# Reshaping a minibinder against a TusA family sulfurtransferase

We start with a 65-residue minibinder that rests its first and third helices against our target, a sulfurtransferase TusA family protein from Wenzhouxiangella. Every structure and outcome here is computed rather than measured, and real binding may differ.

The target: MKTPPGSPANTDPEFDRQLDVRGQDCPVPALQARRCLDAMTAGQVLEVLATDPLAELDLQILCERLGHELLAARERAGELAIRIRVSGSRRAGAG

The starting design: SLFDLYKRKVKLIAKRNGEDDEEFIDDLFDFIVESAKGSEDAMFGILDFFASNPKEFIEYYEAAR

Predicted starting complex, target first:
């Protein structure tokens, strides 16, 4: 049988959890994202879907406060997809 | 920095509500910072209230100077 063409990999987004808060206004997106992140383990990725532009800024603030890593923010047709990698304090992170 | 992100949040909320004067926005941000008295929890709460009630907060600020 024919083999498929080379690697099927493209830059498909990968995440471990998705939170859909489209249509919700500040502060709801950041509050819900924090609860998700607190329940996740280090290295896992949360994708947040939002429509309020303040949500991206709130998530940036959250990541700075808690030490999580903001990996990407994409906008398409007024919708935001924001990816955050959980940074665990389980590993002693001497800076 | 977190401080810069807070300032961007104040600017975005103010502009969303018709305030485009950079000096006004800077003074509003300074008022918020001073009101928080160095408490990061207070800062977050004040910014959250501003985001949720922008016109009422600006009205309060203008009355308080």
């Amino acid at each position: 049988m024919k083999t498929p063409p080379g690697s099927p990999a493209n830059t498909d987004p990968e995440f471990d959890r998705q939170l859909d808060v489209r249509g919700q206004d500040c502060p709801v997106p950041a509050l819900q994202a924090r609860r998700c992140l607190d329940a996740m383990t280090a290295g896992q990725v949360l994708e947040v879907l939002a429509t309020d532009p303040l949500a991206e800024l709130d998530l940036q603030i959250l990541c700075e406060r808690l030490g999580h890593e903001l990996l990407a923010a994409r906008e398409r047709a007024g919708e935001l997809a924001i990816r955050i990698r959980v940074s665990g304090s389980r590993r002693a992170g001497a800076g | 920095s977190l401080f810069d992100l807070y300032k961007r949040k104040v600017k975005l909320i103010a502009k969303r509500n018709g305030e485009d004067d950079e000096e006004f926005i800077d003074d509003l941000f300074d008022f918020i910072v001073e009101s928080a008295k160095g408490s990061e929890d207070a800062m977050f709460g004040i910014l959250d209230f501003f985001a949720s009630n922008p016109k009422e907060f600006i009205e309060y600020y203008e009355a308080a100077r």

Binder helix 1 covers a hydrophobic strip formed by the target's Leu54, Leu57 and Ile61. Alongside it, binder Lys9 and Arg16 form salt bridges with target Asp58 and Asp52, respectively. Helix 3 meets the target's Arg65 at one end and its Cys26 and Pro27 loop at the other. Each round makes swaps in the best design so far, which I call the template.

## I13F+R16A

The predicted verdict on I13F+R16A is greatly reduced binding. Binder Ile13 and Arg16 both lean on target Leu54, and the arginine also pairs with target Asp52. Alanine cannot keep that salt bridge, and phenylalanine may crowd the site, but the variant has no reliable placement to check.

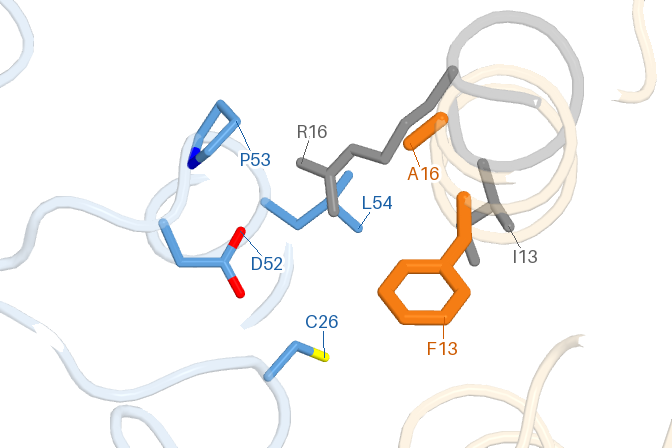
I13F+R16A near target Asp52 and Leu54, with old side chains gray, new ones orange and target residues blue. The close-ups each come from a single predicted structure, whose polar contacts are dashed; only those that persist from model to model count as bonds in the text.

## L2M+L5Y+K9I

We would expect L2M+L5Y+K9I to bind far more weakly than the template. All three original side chains meet target Ile61, and the variant's position is uncertain. Isoleucine offers no charge to target Asp58, which is one plausible cost.

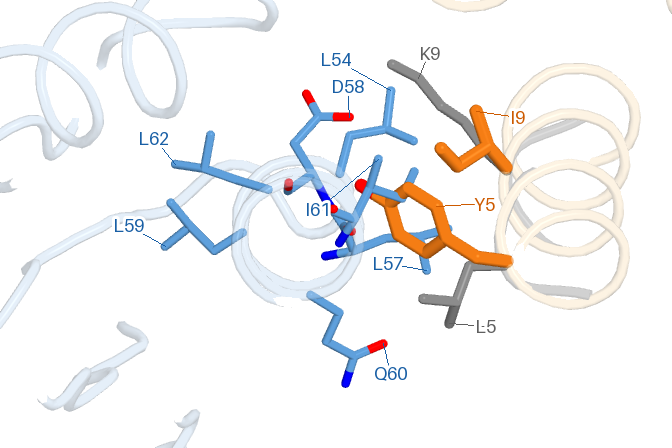
L5Y+K9I overlaid on the template's pose, near target Leu57, Asp58 and Ile61.

## E40D+F44Y

As I read the prediction, E40D+F44Y is a large gain for binding. Binder Asp40 keeps the salt bridge to target Arg65 with a shorter side chain. The ring at position 44 still lies against that arginine and, as tyrosine, also reaches target Ile61. That wider coverage may help, though we cannot separate the swaps. Both enter the template.

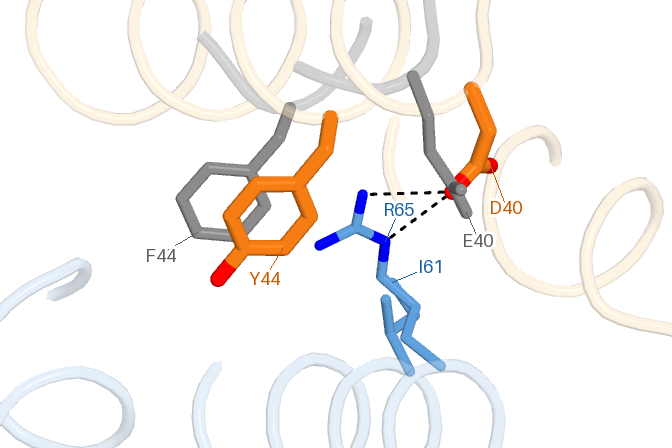
E40D+F44Y beside target Ile61 and Arg65.

## R8K+K9R+R16P

For modelled complex formation, R8K+K9R+R16P means a large loss. The first two swaps preserve charge near target Leu57 and Asp58. Proline, however, gives up the bridge to target Asp52 and may distort helix 1. No dependable arrangement emerges to tell us which matters.

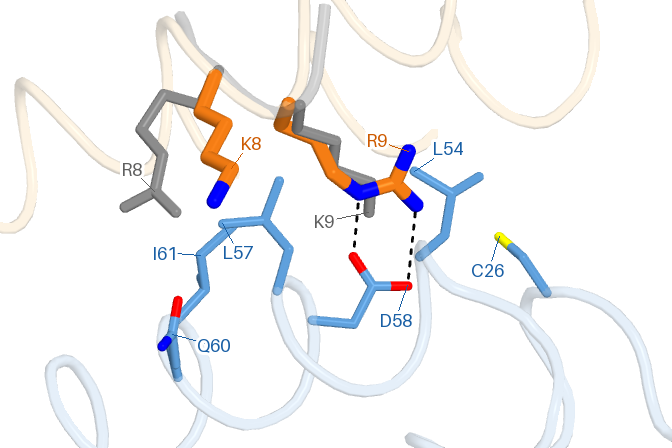
R8K+K9R near target Leu57, Asp58 and Ile61.

## L2K+K9W+Y44N

L2K+K9W+Y44N makes the design a much worse binder in the prediction. All three positions lie against target Ile61 in the template, and the variant cannot be placed with confidence. I suspect both lost hydrophobic cover and the missing charge opposite target Asp58.

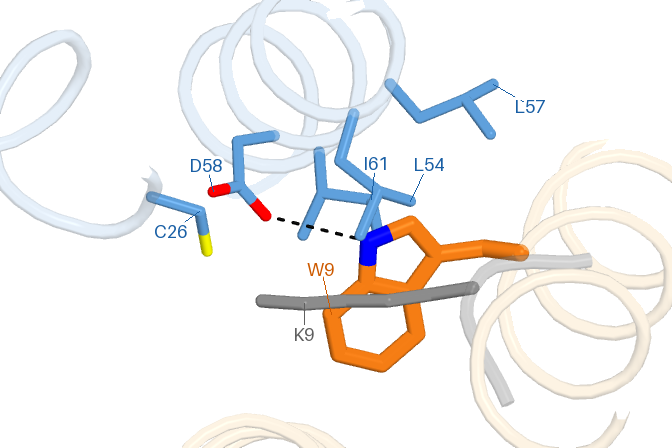
K9W among target Leu57, Asp58 and Ile61.

## R16H+D48Y

The computed verdict on R16H+D48Y is reduced binding. Binder Tyr48 settles against target Pro27, which the aspartate only grazes. But His16 merely brushes target Pro53, giving up arginine's hold on target Asp52 and Leu54. That loss seems to outweigh the added packing.

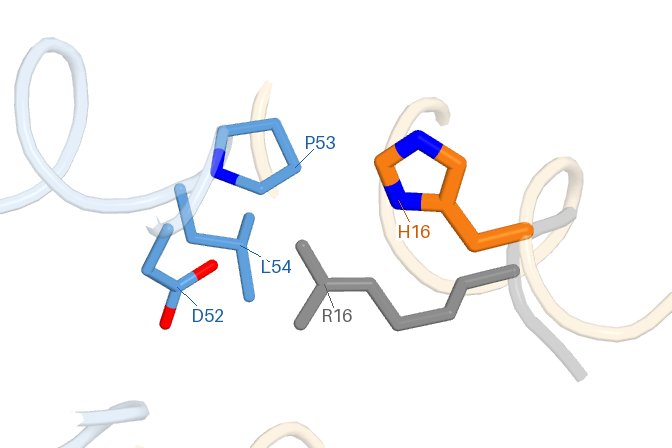
R16H beside target Asp52, Pro53 and Leu54.

## D41W+Y44W

One would expect D41W+Y44W to bind much more weakly than the template. Binder Trp44 keeps tyrosine's partners and adds target Leu62, while position 41 trades its salt bridge with target Arg65 for a glancing contact. Two bulky rings may suit this charged patch poorly.

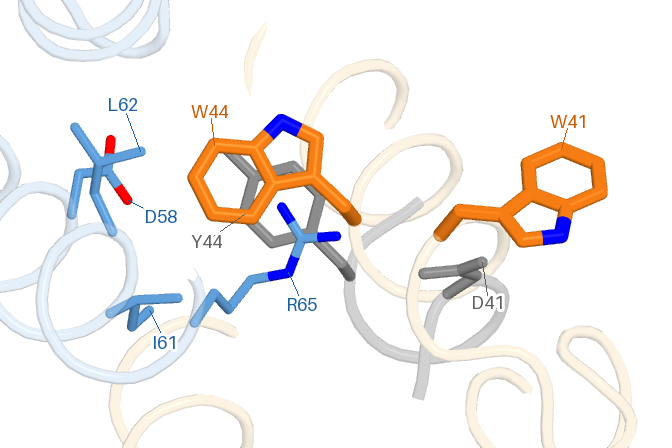
D41W+Y44W around target Ile61, Leu62 and Arg65.

## L2H+K9A+S52F

I see L2H+K9A+S52F as a large predicted loss. Binder Leu2 and Lys9 normally cover target Ile61, while binder Ser52 skims target Pro27. Alanine cannot bridge to target Asp58, but without a trustworthy model of the complex, that explanation stays tentative.

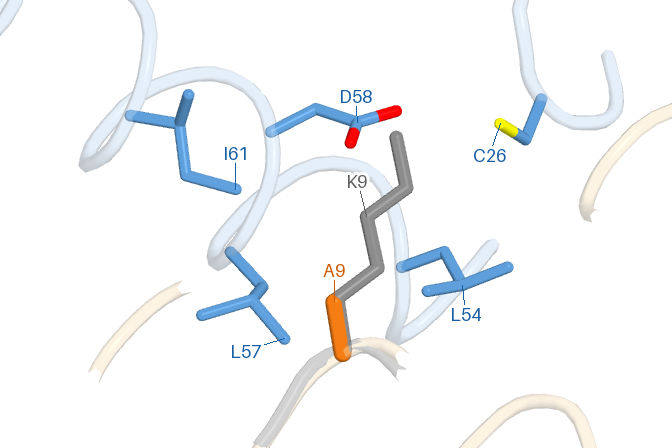
K9A superimposed on the template's pose, near target Asp58 and Ile61.

## L2Q+S52K

The consequence of L2Q+S52K is a steep drop in predicted binding. Binder Lys52 makes fuller contact with target Pro27 than serine does. Meanwhile, Gln2 hardly reaches target Ile61 and Arg65, where leucine sits snugly. Looser packing there may be the cost in this combination.

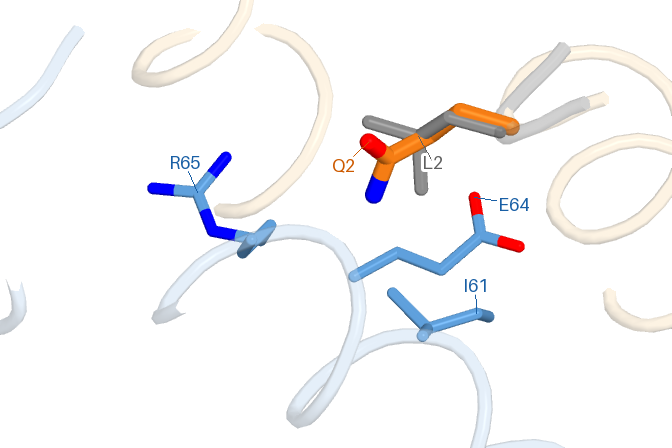
L2Q facing target Ile61, Glu64 and Arg65.

## D41E+S52E

With D41E+S52E, the design is predicted to bind worse. Binder Glu52 gains packing against target Pro27, but Glu41 loses aspartate's salt bridge to target Arg65. The charge at position 41 is unchanged, which suggests that side-chain length matters there.

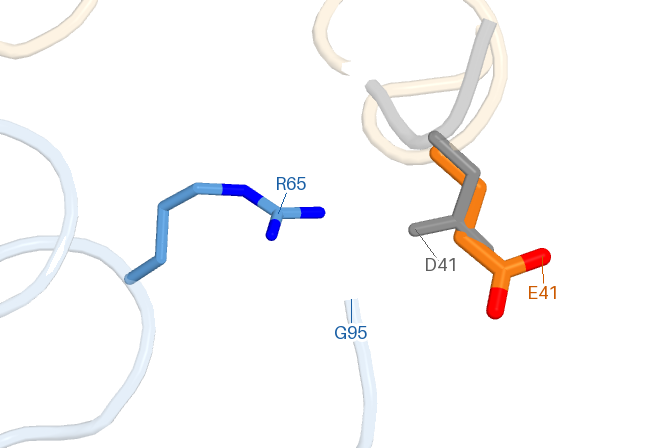
D41E with target Arg65 and Gly95.

## L12M+D41N+S52L

The modelled verdict on L12M+D41N+S52L is improved binding. Binder Met12 keeps target Leu54 and adds the neighbouring Pro53. Asn41, similar in size to aspartate, replaces the salt bridge to target Arg65 with a hydrogen bond. Binder Leu52 rests on target Pro27, a natural partner for a nonpolar side chain. Any of these could contribute, and all three join the template.

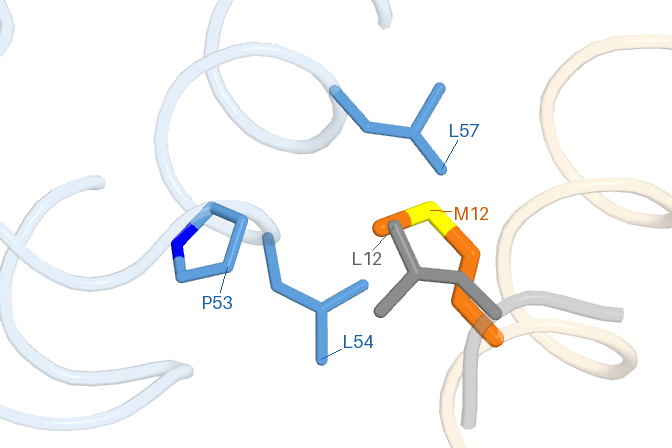
L12M beside target Pro53, Leu54 and Leu57.

## L5I+I13W+D40E

We would expect far weaker binding from L5I+I13W+D40E than from the template. Binder Leu5 spans target Leu57, Gln60 and Ile61, Ile13 now just skims target Leu54, and Asp40 pairs with target Arg65. New branching and bulk may disturb the fit of helix 1, although the variant's contacts are unresolved.

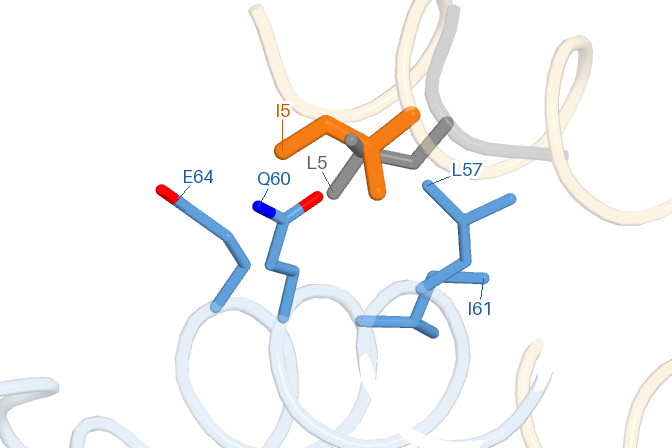
L5I near target Leu57, Gln60 and Ile61.

## D40W+Y44E+A51L

To my eye, D40W+Y44E+A51L is a non-event for predicted binding. The salt bridge to target Arg65 moves from binder position 40 to Glu44, and tyrosine's packing goes. Binder Leu51 keeps target Cys26 and adds target Leu54, while Leu5 picks up target Glu64. Gains and losses may roughly cancel, and the template stays.

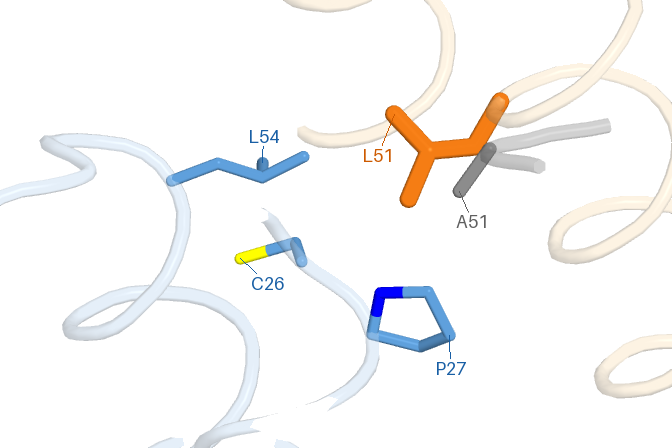
A51L among target Cys26, Pro27 and Leu54.

## L2N+M12F+D40E

For computed complex formation, L2N+M12F+D40E means a loss. Binder Phe12 keeps methionine's partners, but Asn2 lets go of target Ile61 and Arg65, and Glu40 holds no lasting contact. Binder Arg16 also slips off target Leu54, so the damage may be spread out.

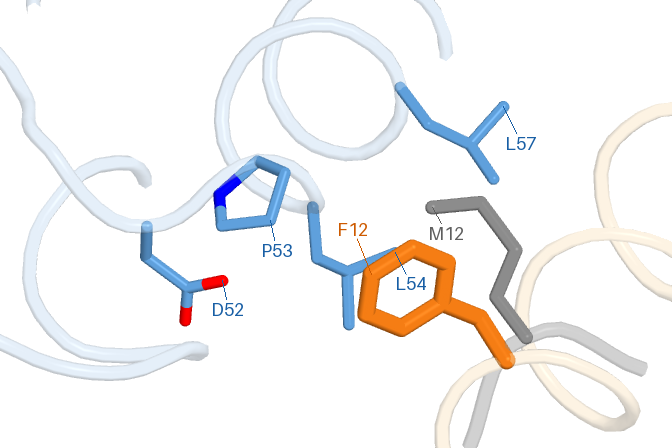
M12F beside target Pro53 and Leu54.

## R8N+R16Q

R8N+R16Q makes the design bind much worse in the model. Binder Asn8 still meets target Leu57, and Leu5 gains target Glu64. Neutral Gln16, though, loses target Asp52 and Leu54 and only brushes the Pro53 between them, making it my likelier suspect.

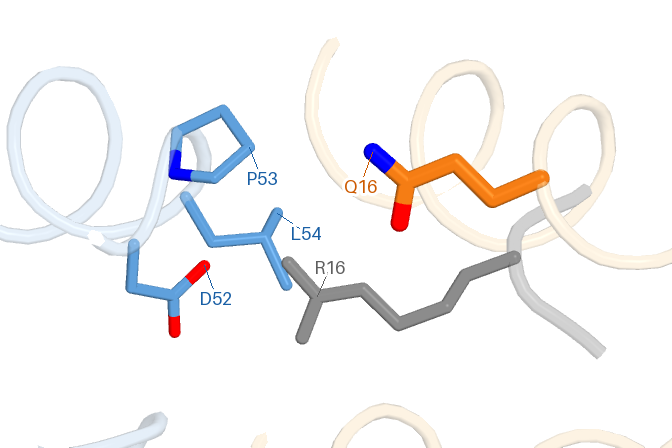
R16Q near target Asp52, Pro53 and Leu54.

## L2I+K9M+R16K+Y44H

The verdict on L2I+K9M+R16K+Y44H is sharply reduced predicted binding. These swaps alter three side chains around target Ile61 and both salt bridges of helix 1. Lysine keeps a charge for target Asp52, whereas methionine has none for target Asp58. With no convincing bound arrangement, I cannot divide the blame.

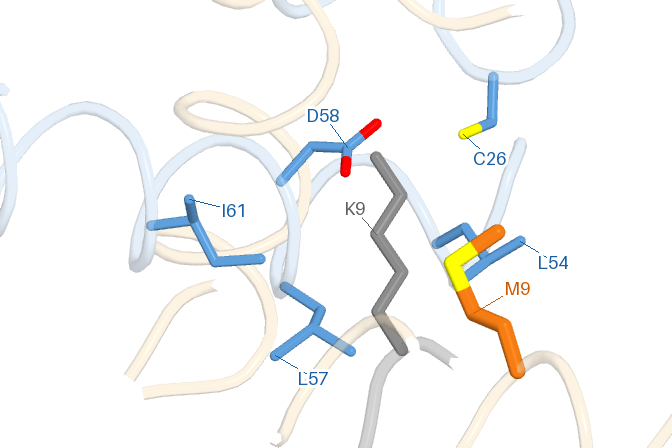
K9M laid over the template's pose, near target Leu57, Asp58 and Ile61.

## L5R+Y6E+R16H

One would expect L5R+Y6E+R16H to bind far less tightly than the template. Binder Leu5 and Tyr6 cover target Ile61, and the tyrosine hydrogen-bonds to target Arg65. Losing that ring along with the arginine facing target Asp52 may be too much, but the new placement is unreliable.

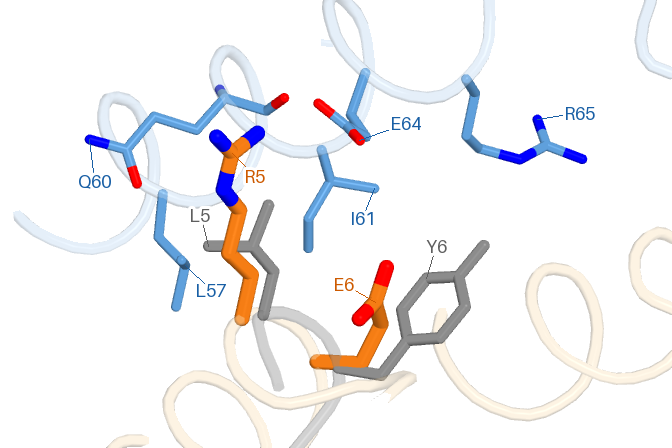
L5R+Y6E overlaid on the template's pose, near target Gln60, Ile61 and Arg65.

## L2Q+L5R+R8K+I13L

The way I see it, L2Q+L5R+R8K+I13L is a gain for predicted binding. Binder Gln2 hydrogen-bonds to the backbone of target Ile61 and lies against both that residue and target Glu64. Arg5 and Lys8 keep their predecessors' contacts, presumably through their long carbon stems. Leu13 sits against target Leu54, which isoleucine scarcely reaches.

All four enter the template. Notice that three of them also appear in losing combinations, so a group's outcome need not apply to each member.

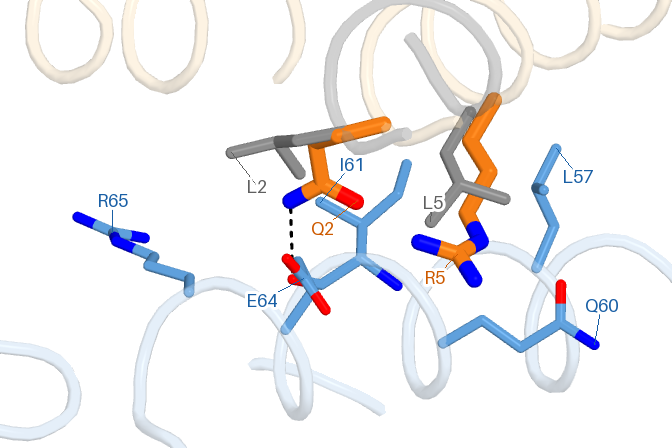
L2Q+L5R along target Leu57, Gln60, Ile61 and Glu64.

## R5F+M12S+L13V+L52I

The modelled consequence of R5F+M12S+L13V+L52I is a large loss of binding. Binder Met12 and Leu13 both cover target Leu54, and shrinking them may leave a gap. The other swaps reshape side chains facing target Ile61 and Pro27. The variant finds no clear position, so the cause remains open and the template stands.

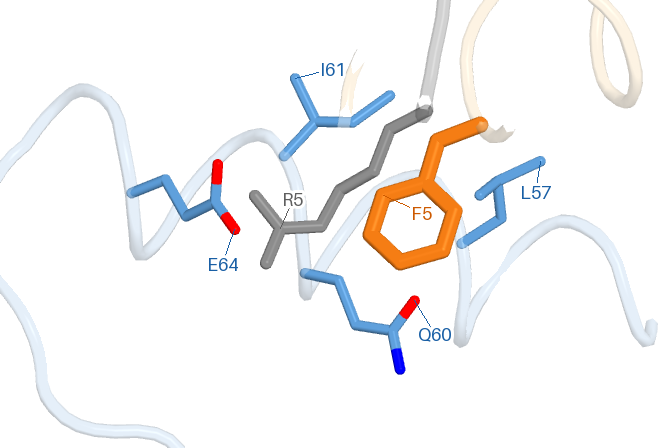
R5F near target Leu57, Gln60 and Ile61.

## The final design and what the target wants

The best design carries L2Q+L5R+R8K+L12M+I13L+E40D+D41N+F44Y+S52L and is predicted to bind far better than the start, with a confidently modelled interface.

Its sequence: SQFDRYKKKVKMLAKRNGEDDEEFIDDLFDFIVESAKGSDNAMYGILDFFALNPKEFIEYYEAAR

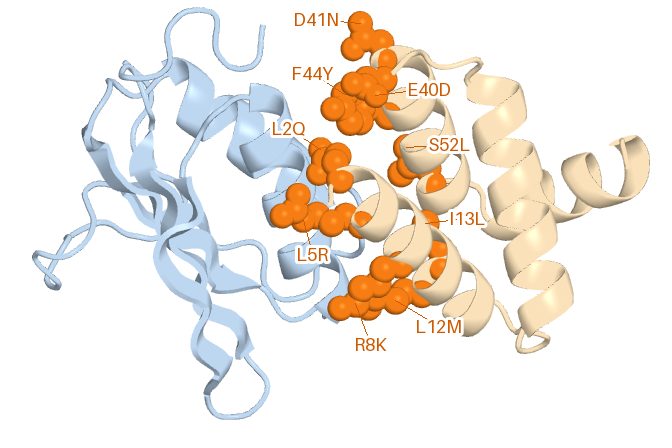
The final complex, with the target pale blue, the binder pale orange and side chains that differ from the start as orange spheres.

So what do the predictions favor? On helix 1, they favor Lys9 opposite target Asp58 and Arg16 opposite target Asp52. Every variant that changes either fares worse, though always alongside other swaps. They also favor a well-covered hydrophobic strip, with Met12 and Leu13 on target Leu54, long stems at positions 5 and 8 on target Leu57, and Tyr6 on target Ile61. Position 2 can be leucine, or glutamine when it keeps close contact with that isoleucine.

On helix 3, they favor Tyr44 across target Ile61 and Arg65, and nonpolar Ala51 and Leu52 at the target's Cys26 and Pro27 loop, where binder Asp48 also rests. Short polar side chains do best at positions 40 and 41, although neither is among the final design's contacts.

The predictions argue against stripping those two positive charges, shrinking the side chains over target Leu54, or putting tryptophan at both binder positions 41 and 44. Because the swaps always come in groups, each preference is an inference from combinations.